# Mutational analysis of a minibinder against a Paenibacillus DUF1617 family protein

Target, a DUF1617 family protein from Paenibacillus: MKLYKFELENFIAYLDKLKTDRTDTRHRVKFKGLLTDHYTELLNDANDINLDYVIKDKEGNPIVENGKYTFENDNERLSELNKLYNEEIVIDETDERKAMLLSVKESVINRGPTEFTGTEGDWYVRFCEIVEQIEYKDEQ

Starting 72-residue minibinder: MSYLEEMLEKLNKIREEKGKDSPEALRLGGRFNALVVYDLLRVSDQAKEVFKTLSEESQKEIKEQIERIRSQ

Co-folded model of the target and the binder:
């Protein structure tokens, strides 16, 4: 299944709203770990982009004023961040992951909040679209 | 015009032409929010100015996302 890197934080947050039994909770926590690894990589990659644009002192250290960095070419910096955040991740649907991914698919669709406000409903529909990519060939 | 201001203008045009619930609007809106959240956490002034122009609902969503990240 595929999703965009900019979706990771919202999806991780949604997983924490699911009400699941012990078995489905173990599967959800393992899946959340996979998403968290990708989210950590995204933040590291974004930080590397920022370091290319940060204004540095004479010793090559980023200048910090009021707990903040200052950037050169700020529009180019954000353009690169936008491209990064629009990249996709792939979670491979391997045989070893079958039980976890099928549990997560059911939990995402059925075990979350039943009432939504603001953009919460739009995110729910999107998370359903993402997990509905999960398909295993079964004798049914 | 700043990069985020241009991105917001494109987002508003897509919302008007294809609707707020269109896949295109949701994708660009989600990416815009993610960039604003990241920039507010890691600090440049561009995101602060754009944030002030957002609806109360959008500001609330971004603040909630920031609080989640800070509590980690």
């Amino acid at each position: 299944m595929k999703l965009y890197k900019f979706e990771l934080e919202n999806f991780i947050a949604y997983l924490d709203k699911l009400k699941t039994d012990r078995t489905d909770t173990r599967h959800r926590v393992k899946f959340k770990g996979l998403l968290t690894d990708h989210y950590t990589e995204l933040l590291n990659d974004a930080n590397d982009i920022n370091l290319d644009y940060v204004i540095k002192d004479k010793e090559g250290n980023p200048i910090v004023e009021n707990g903040k960095y200052t950037f050169e070419n700020d529009n180019e910096r954000l353009s690169e961040l936008n491209k990064l955040y629009n990249e996709e991740i792939v979670i491979d649907e391997t045989d070893e992951r079958k039980a976890m991914l099928l549990s997560v698919k059911e939990s995402v669709i059925n075990r979350g909040p039943t009432e939504f406000t603001g953009t919460e409903g739009d995110w729910y529909v999107r998370f359903c679209e993402i997990v509905e990519q999960i398909e295993y060939k079964d004798e049914q | 015009m700043s990069y985020l201001e241009e991105m917001l203008e494109k987002l508003n045009k897509i919302r008007e032409e294809k609707g707020k619930d269109s896949p295109e609007a949701l994708r660009l809106g989600g990416r815009f929010n993610a960039l604003v959240v990241y920039d507010l956490l890691r600090v440049s002034d561009q995101a602060k100015e754009v944030f002030k122009t957002l609806s109360e609902e959008s500001q609330k969503e971004i603040k909630e996302q920031i609080e989640r990240i800070r509590s980690q």

The site was mostly helical. Binder helices 1 and 2 lay against the target helix running from D74 to N86, with helix 2 also reaching target F6, N50 and D122. Binder helix 4 met target E9, A13, T119 and W123. All structures and outcomes were computed predictions, and none was measured in a laboratory.

## 1. L26R

In binder helix 2, L26R was predicted to weaken binding relative to the starting design. Leucine had rested against target D122. Arginine might have paired with that acid, but the variant could not be placed reliably, leaving the cause unclear.

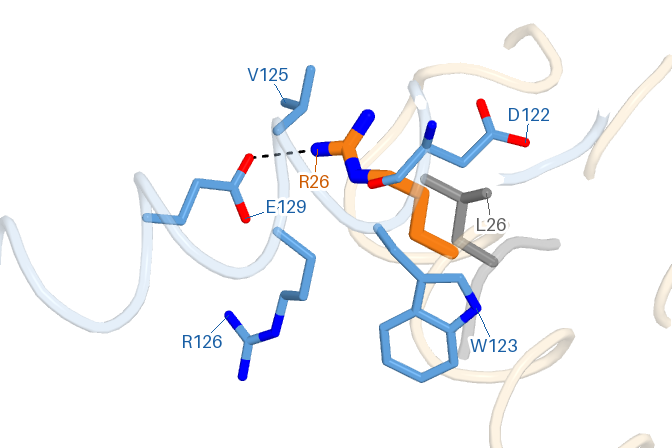
L26R near target D122, R126 and E129, with the old side chain gray, the new one orange and target residues blue. In every panel, a dashed line is a polar contact in that particular model; the discussion ignores those that don't recur across predictions.

## 2. Y3S

The helix 1 mutation Y3S was expected to reduce affinity. Tyrosine had covered target N75, L78, S79 and N82 and hydrogen-bonded to N82. No dependable pose emerged, but serine was probably too small to replace the ring.

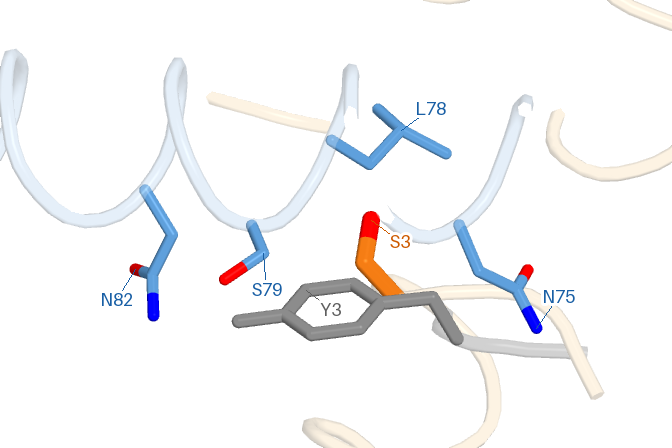
Y3S, overlaid on the earlier pose, beside target N75, L78, S79 and N82.

## 3. S44M

Weaker binding was predicted for S44M, in the loop after binder helix 2. Serine had touched target F71 and hydrogen-bonded to R77. Methionine is larger and lacks the hydroxyl, and either difference may have mattered, although the variant's placement was uncertain.

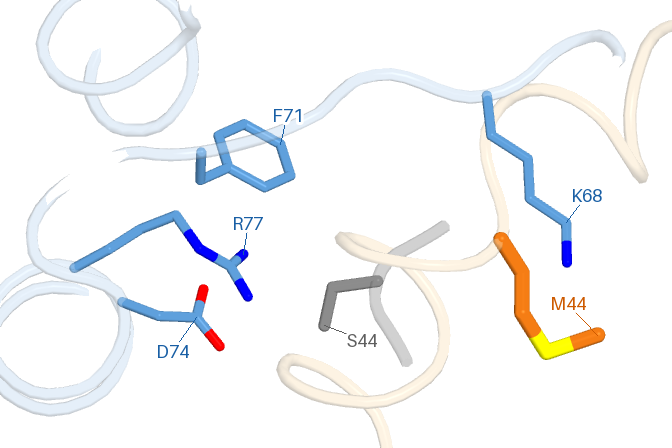
S44M, overlaid on the earlier pose, near target F71 and R77.

## 4. R31M

R31M, in helix 2, left predicted affinity about the same and was not retained. Arginine had contacted target F6 and Y85 and hydrogen-bonded to N82 and N86. Methionine lay against F6, N82 and N86 without those bonds, while binder R27 gained a hydrogen bond to target N86, possibly compensating.

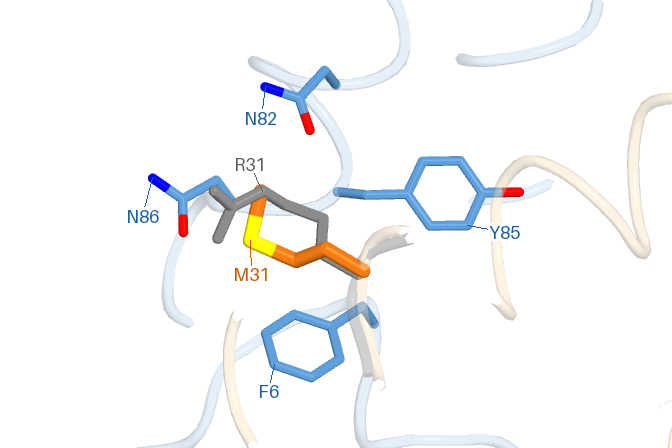
R31M among target F6, N82, Y85 and N86.

## 5. R27E

The helix 2 charge reversal R27E was expected to reduce affinity. Arginine had leaned on target F6. The variant lacked a reliable pose, but a shorter, acidic side chain plausibly suited this aromatic surface less well.

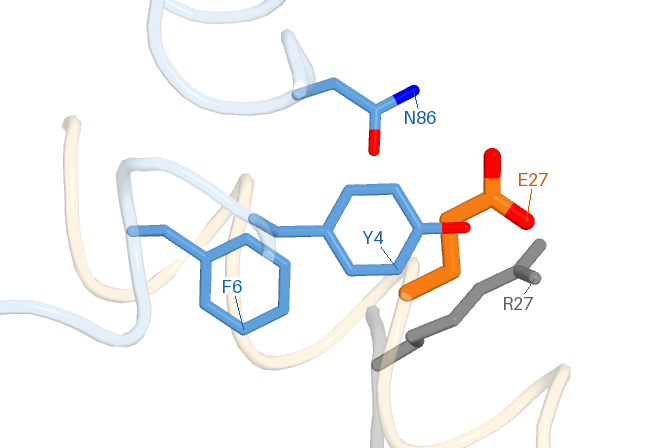
R27E, overlaid on the earlier pose, near target Y4, F6 and N86.

## 6. V43F

The loop mutation V43F was predicted to weaken binding. Valine had sat against target K68. A phenyl ring may have crowded the loop, though the modelled complex was too uncertain to show this.

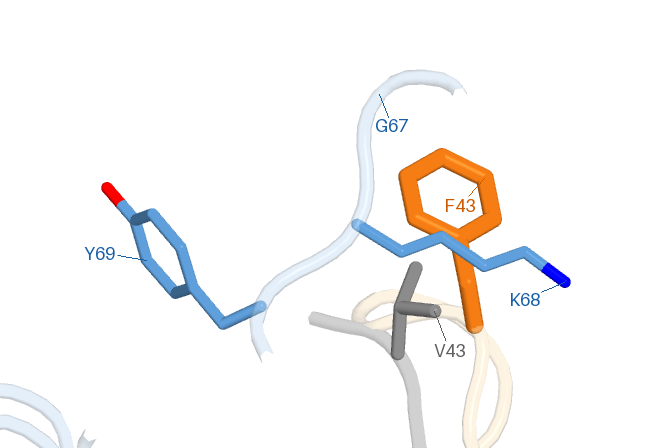
V43F, overlaid on the earlier pose, beside target G67, K68 and Y69.

## 7. D21H

D21H was expected to enhance affinity, and this variant replaced the starting design as the current lead. The aspartate, in the loop before helix 2, had been close to another acid, target D122. Histidine instead touched D122 and hydrogen-bonded to it, probably turning repulsion into attraction.

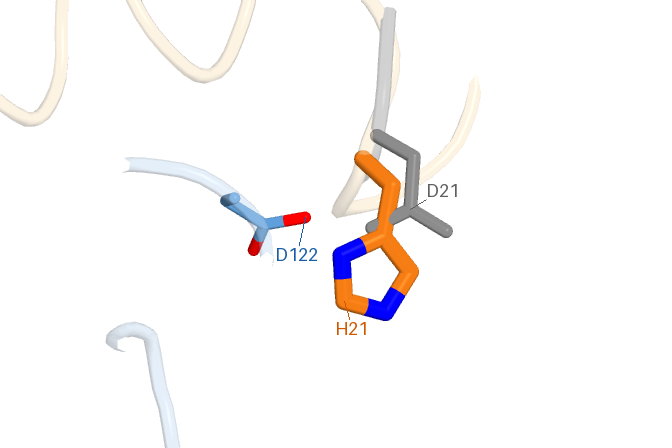
D21H beside target D122.

## 8. D39E

Added to the current lead, D39E was predicted to strengthen binding greatly and was carried forward. Both acids formed a salt bridge from helix 2 to target R77, but glutamate also reached L78. Its extra methylene may have allowed pairing and packing together. Binder L4 and Q46 meanwhile lost contact with target L78, and binder Y38 lost a hydrogen bond to the target N47 backbone.

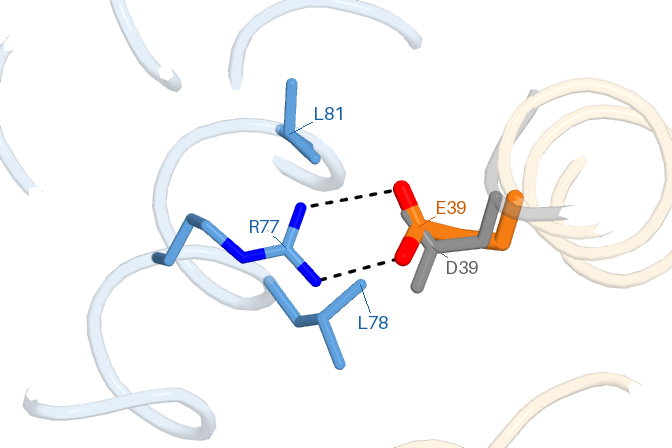
D39E near target R77, L78 and L81.

## 9. Y3F and Y38H

Together, Y3F and Y38H were expected to enhance affinity, and both entered the current lead. Phenylalanine preserved the packing at position 3 without the hydrogen bond to target N82. In helix 2, histidine gave up tyrosine's packing against target L43, A46, L81 and Y85, kept a hydrogen bond to N50 and added one to Y85. Binder R42 also gained contact with target F71. Neither mutation could be credited alone at this stage.

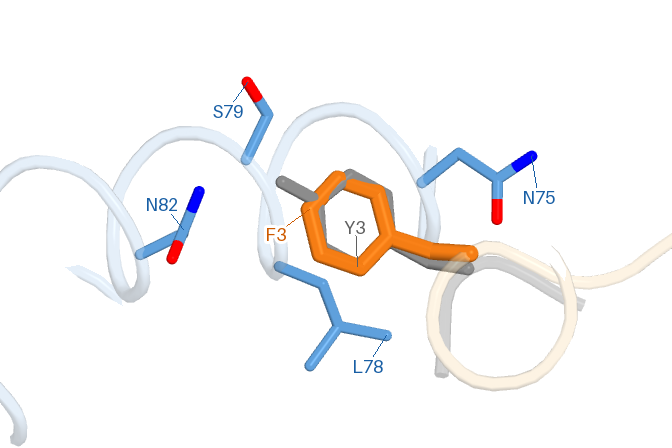
Y3F against target N75, L78, S79 and N82.

## 10. S2M, R27F and I69F

The combination of S2M, R27F and I69F was predicted to weaken binding sharply. Binder position 2 only grazed target N75 with either residue. F27 stayed against target Y4 and F6 but lacked arginine's hydrogen bond to Y4, and position 69 in helix 4 switched from target E9 to L43. Binder H38 also lost its bond to target Y85. The lost polar contacts may have contributed, but no single mutation was isolated.

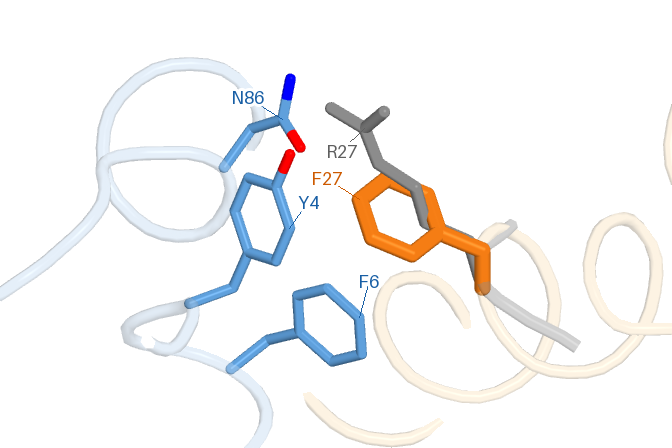
R27F near target Y4, F6 and N86.

## 11. L26R

Revisited in the current lead, L26R was expected to reduce affinity greatly. Arginine kept leucine's contact with target D122 and added a salt bridge to E129. These apparently favorable contacts did not explain the result.

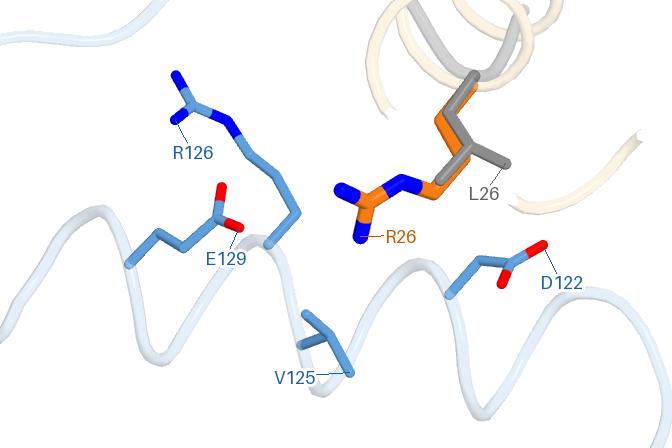
L26R near target D122, V125, R126 and E129.

## 12. R31W and Q65Y

Much weaker binding was predicted for R31W with Q65Y. Binder R31 had hydrogen-bonded to target N82 and N86, and Q65, in helix 4, to target E9. Bulky rings may have fitted poorly where flexible polar chains had been, but there was no trustworthy pose, and the two effects could not be separated.

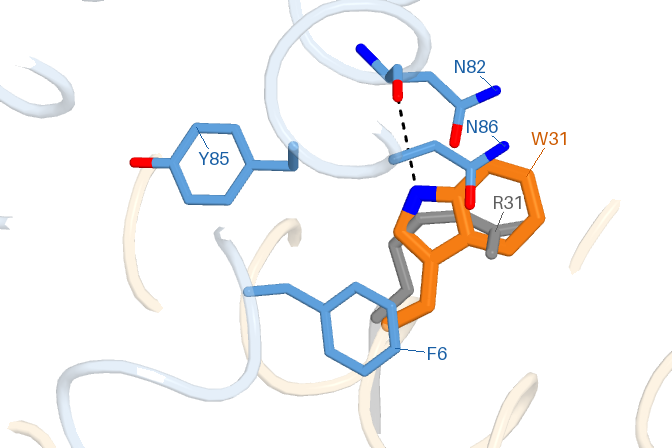
R31W near target F6, N82, Y85 and N86.

## 13. L26R, R27H and V43G

L26R, R27H and V43G were jointly predicted to strengthen binding, and all three joined the current lead. R26 again bridged to target E129. H27 remained against target Y4 and F6, hydrogen-bonding to N86 where arginine had bonded to Y4. G43 preserved a backbone hydrogen bond to target K68. Elsewhere, binder E57 gained a bond to the target T119 backbone, and binder F3 lost its contacts with target N75.

Because L26R alone had twice been unfavorable, the gain presumably depended on one or both accompanying mutations.

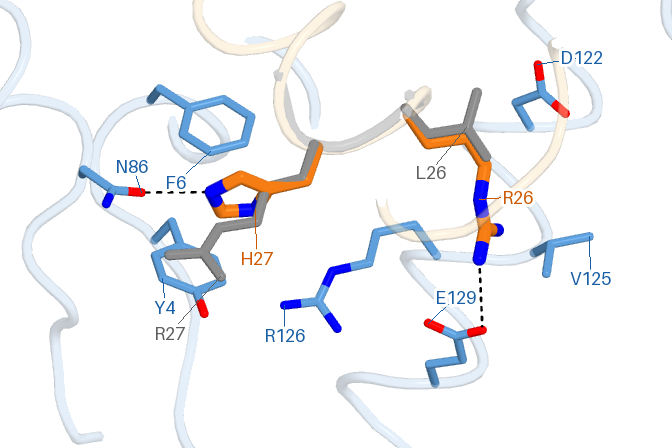
R27H and L26R with target Y4, F6, N86, D122 and E129.

## 14. R31E and L35A

Pairing R31E with L35A in helix 2 was expected to reduce affinity substantially. Glutamate still hydrogen-bonded to target N82 and N86 but no longer touched Y85. Alanine kept none of leucine's steady contacts with target L81, N82 and Y85, and the pose shifted. Lost hydrophobic packing was a plausible cause, although the charge reversal could also have contributed.

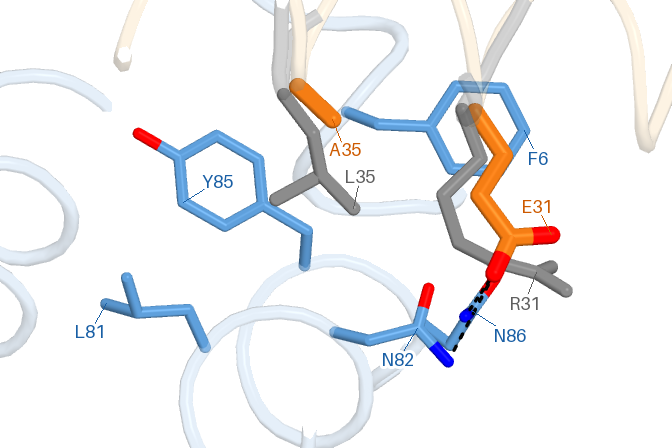
R31E and L35A facing target F6, L81, N82, Y85 and N86.

## 15. F3Y

The reversion F3Y made little difference to predicted binding, so F3 stayed. Tyrosine regained contact with target N75 and the hydrogen bond to N82. Taken with Y3S, this suggested that the ring mattered more than the hydroxyl. It also hinted that Y38H had driven the gain in variant 9, although the background differed.

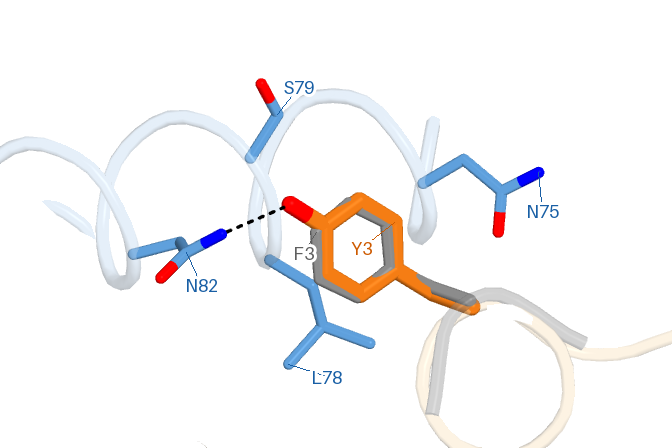
F3Y beside target N75, L78, S79 and N82.

## 16. H27K, A34I and E61S

Introducing H27K, A34I and E61S was predicted to weaken binding. K27 hydrogen-bonded to target Y4 instead of N86, and I34 in helix 2 touched target F6 as well as Y85. In helix 4, S61 kept a hydrogen bond to target T119 but lost glutamate's bond to W123. Binder H38 lost its bonds to target N50 and Y85. The thinner polar network may have outweighed the new contacts, but individual contributions were unresolved.

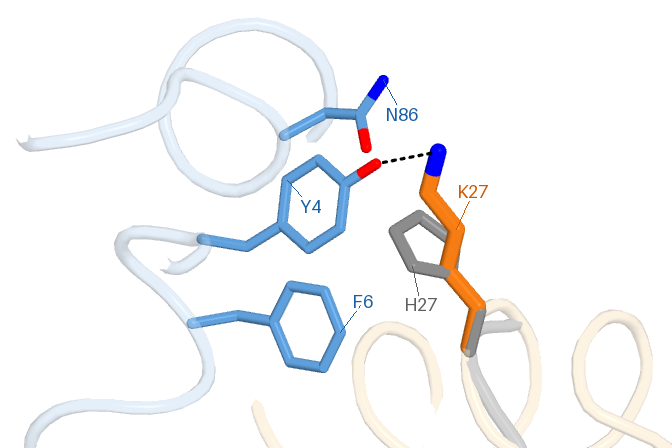
H27K near target Y4, F6 and N86.

## Final design and target preferences

Variant 13 was the best overall, carrying Y3F, D21H, L26R, R27H, Y38H, D39E and V43G, and was predicted to bind far more strongly than the starting design.

Final sequence: MSFLEEMLEKLNKIREEKGKHSPEARHLGGRFNALVVHELLRGSDQAKEVFKTLSEESQKEIKEQIERIRSQ

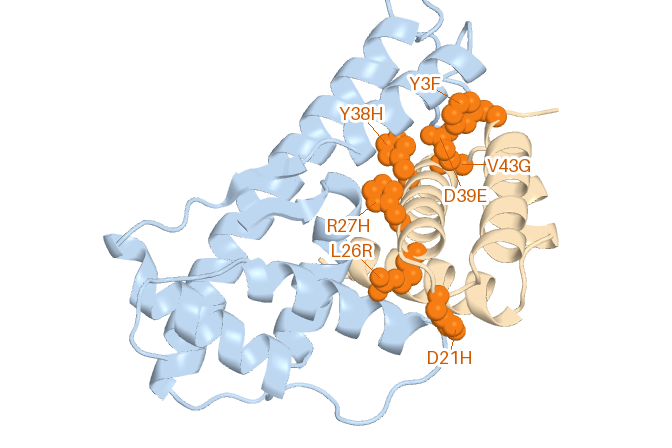
The final complex, with the target pale blue, the binder pale orange and side chains differing from the start as orange spheres.

The predictions favored an interface centered on binder helix 2. The clearest evidence supported glutamate at 39, pairing with target R77 while reaching L78, and histidine in place of an acid at 21, facing target D122. An aromatic ring at binder position 3 suited target L78, S79 and N82. At 31, long, flexible arginine or methionine served about equally against target F6 and N86.

Support came only from combinations for leucine at 35 against target L81 and Y85, histidine at 38 bonding to target N50 and Y85, and the binder trio R26, H27 and G43. In helix 4, the favored design kept long polar side chains, with E61 meeting target T119 and W123, and Q65 and R68 meeting target E9.

The predictions disfavored serine at 3, glutamate at 27, bulky residues at 43 or 44, and arginine at 26 on its own. They also disfavored combinations that placed large aromatics at 27 and 69, or at 31 and 65. An added salt bridge or hydrogen bond did not by itself ensure higher predicted affinity.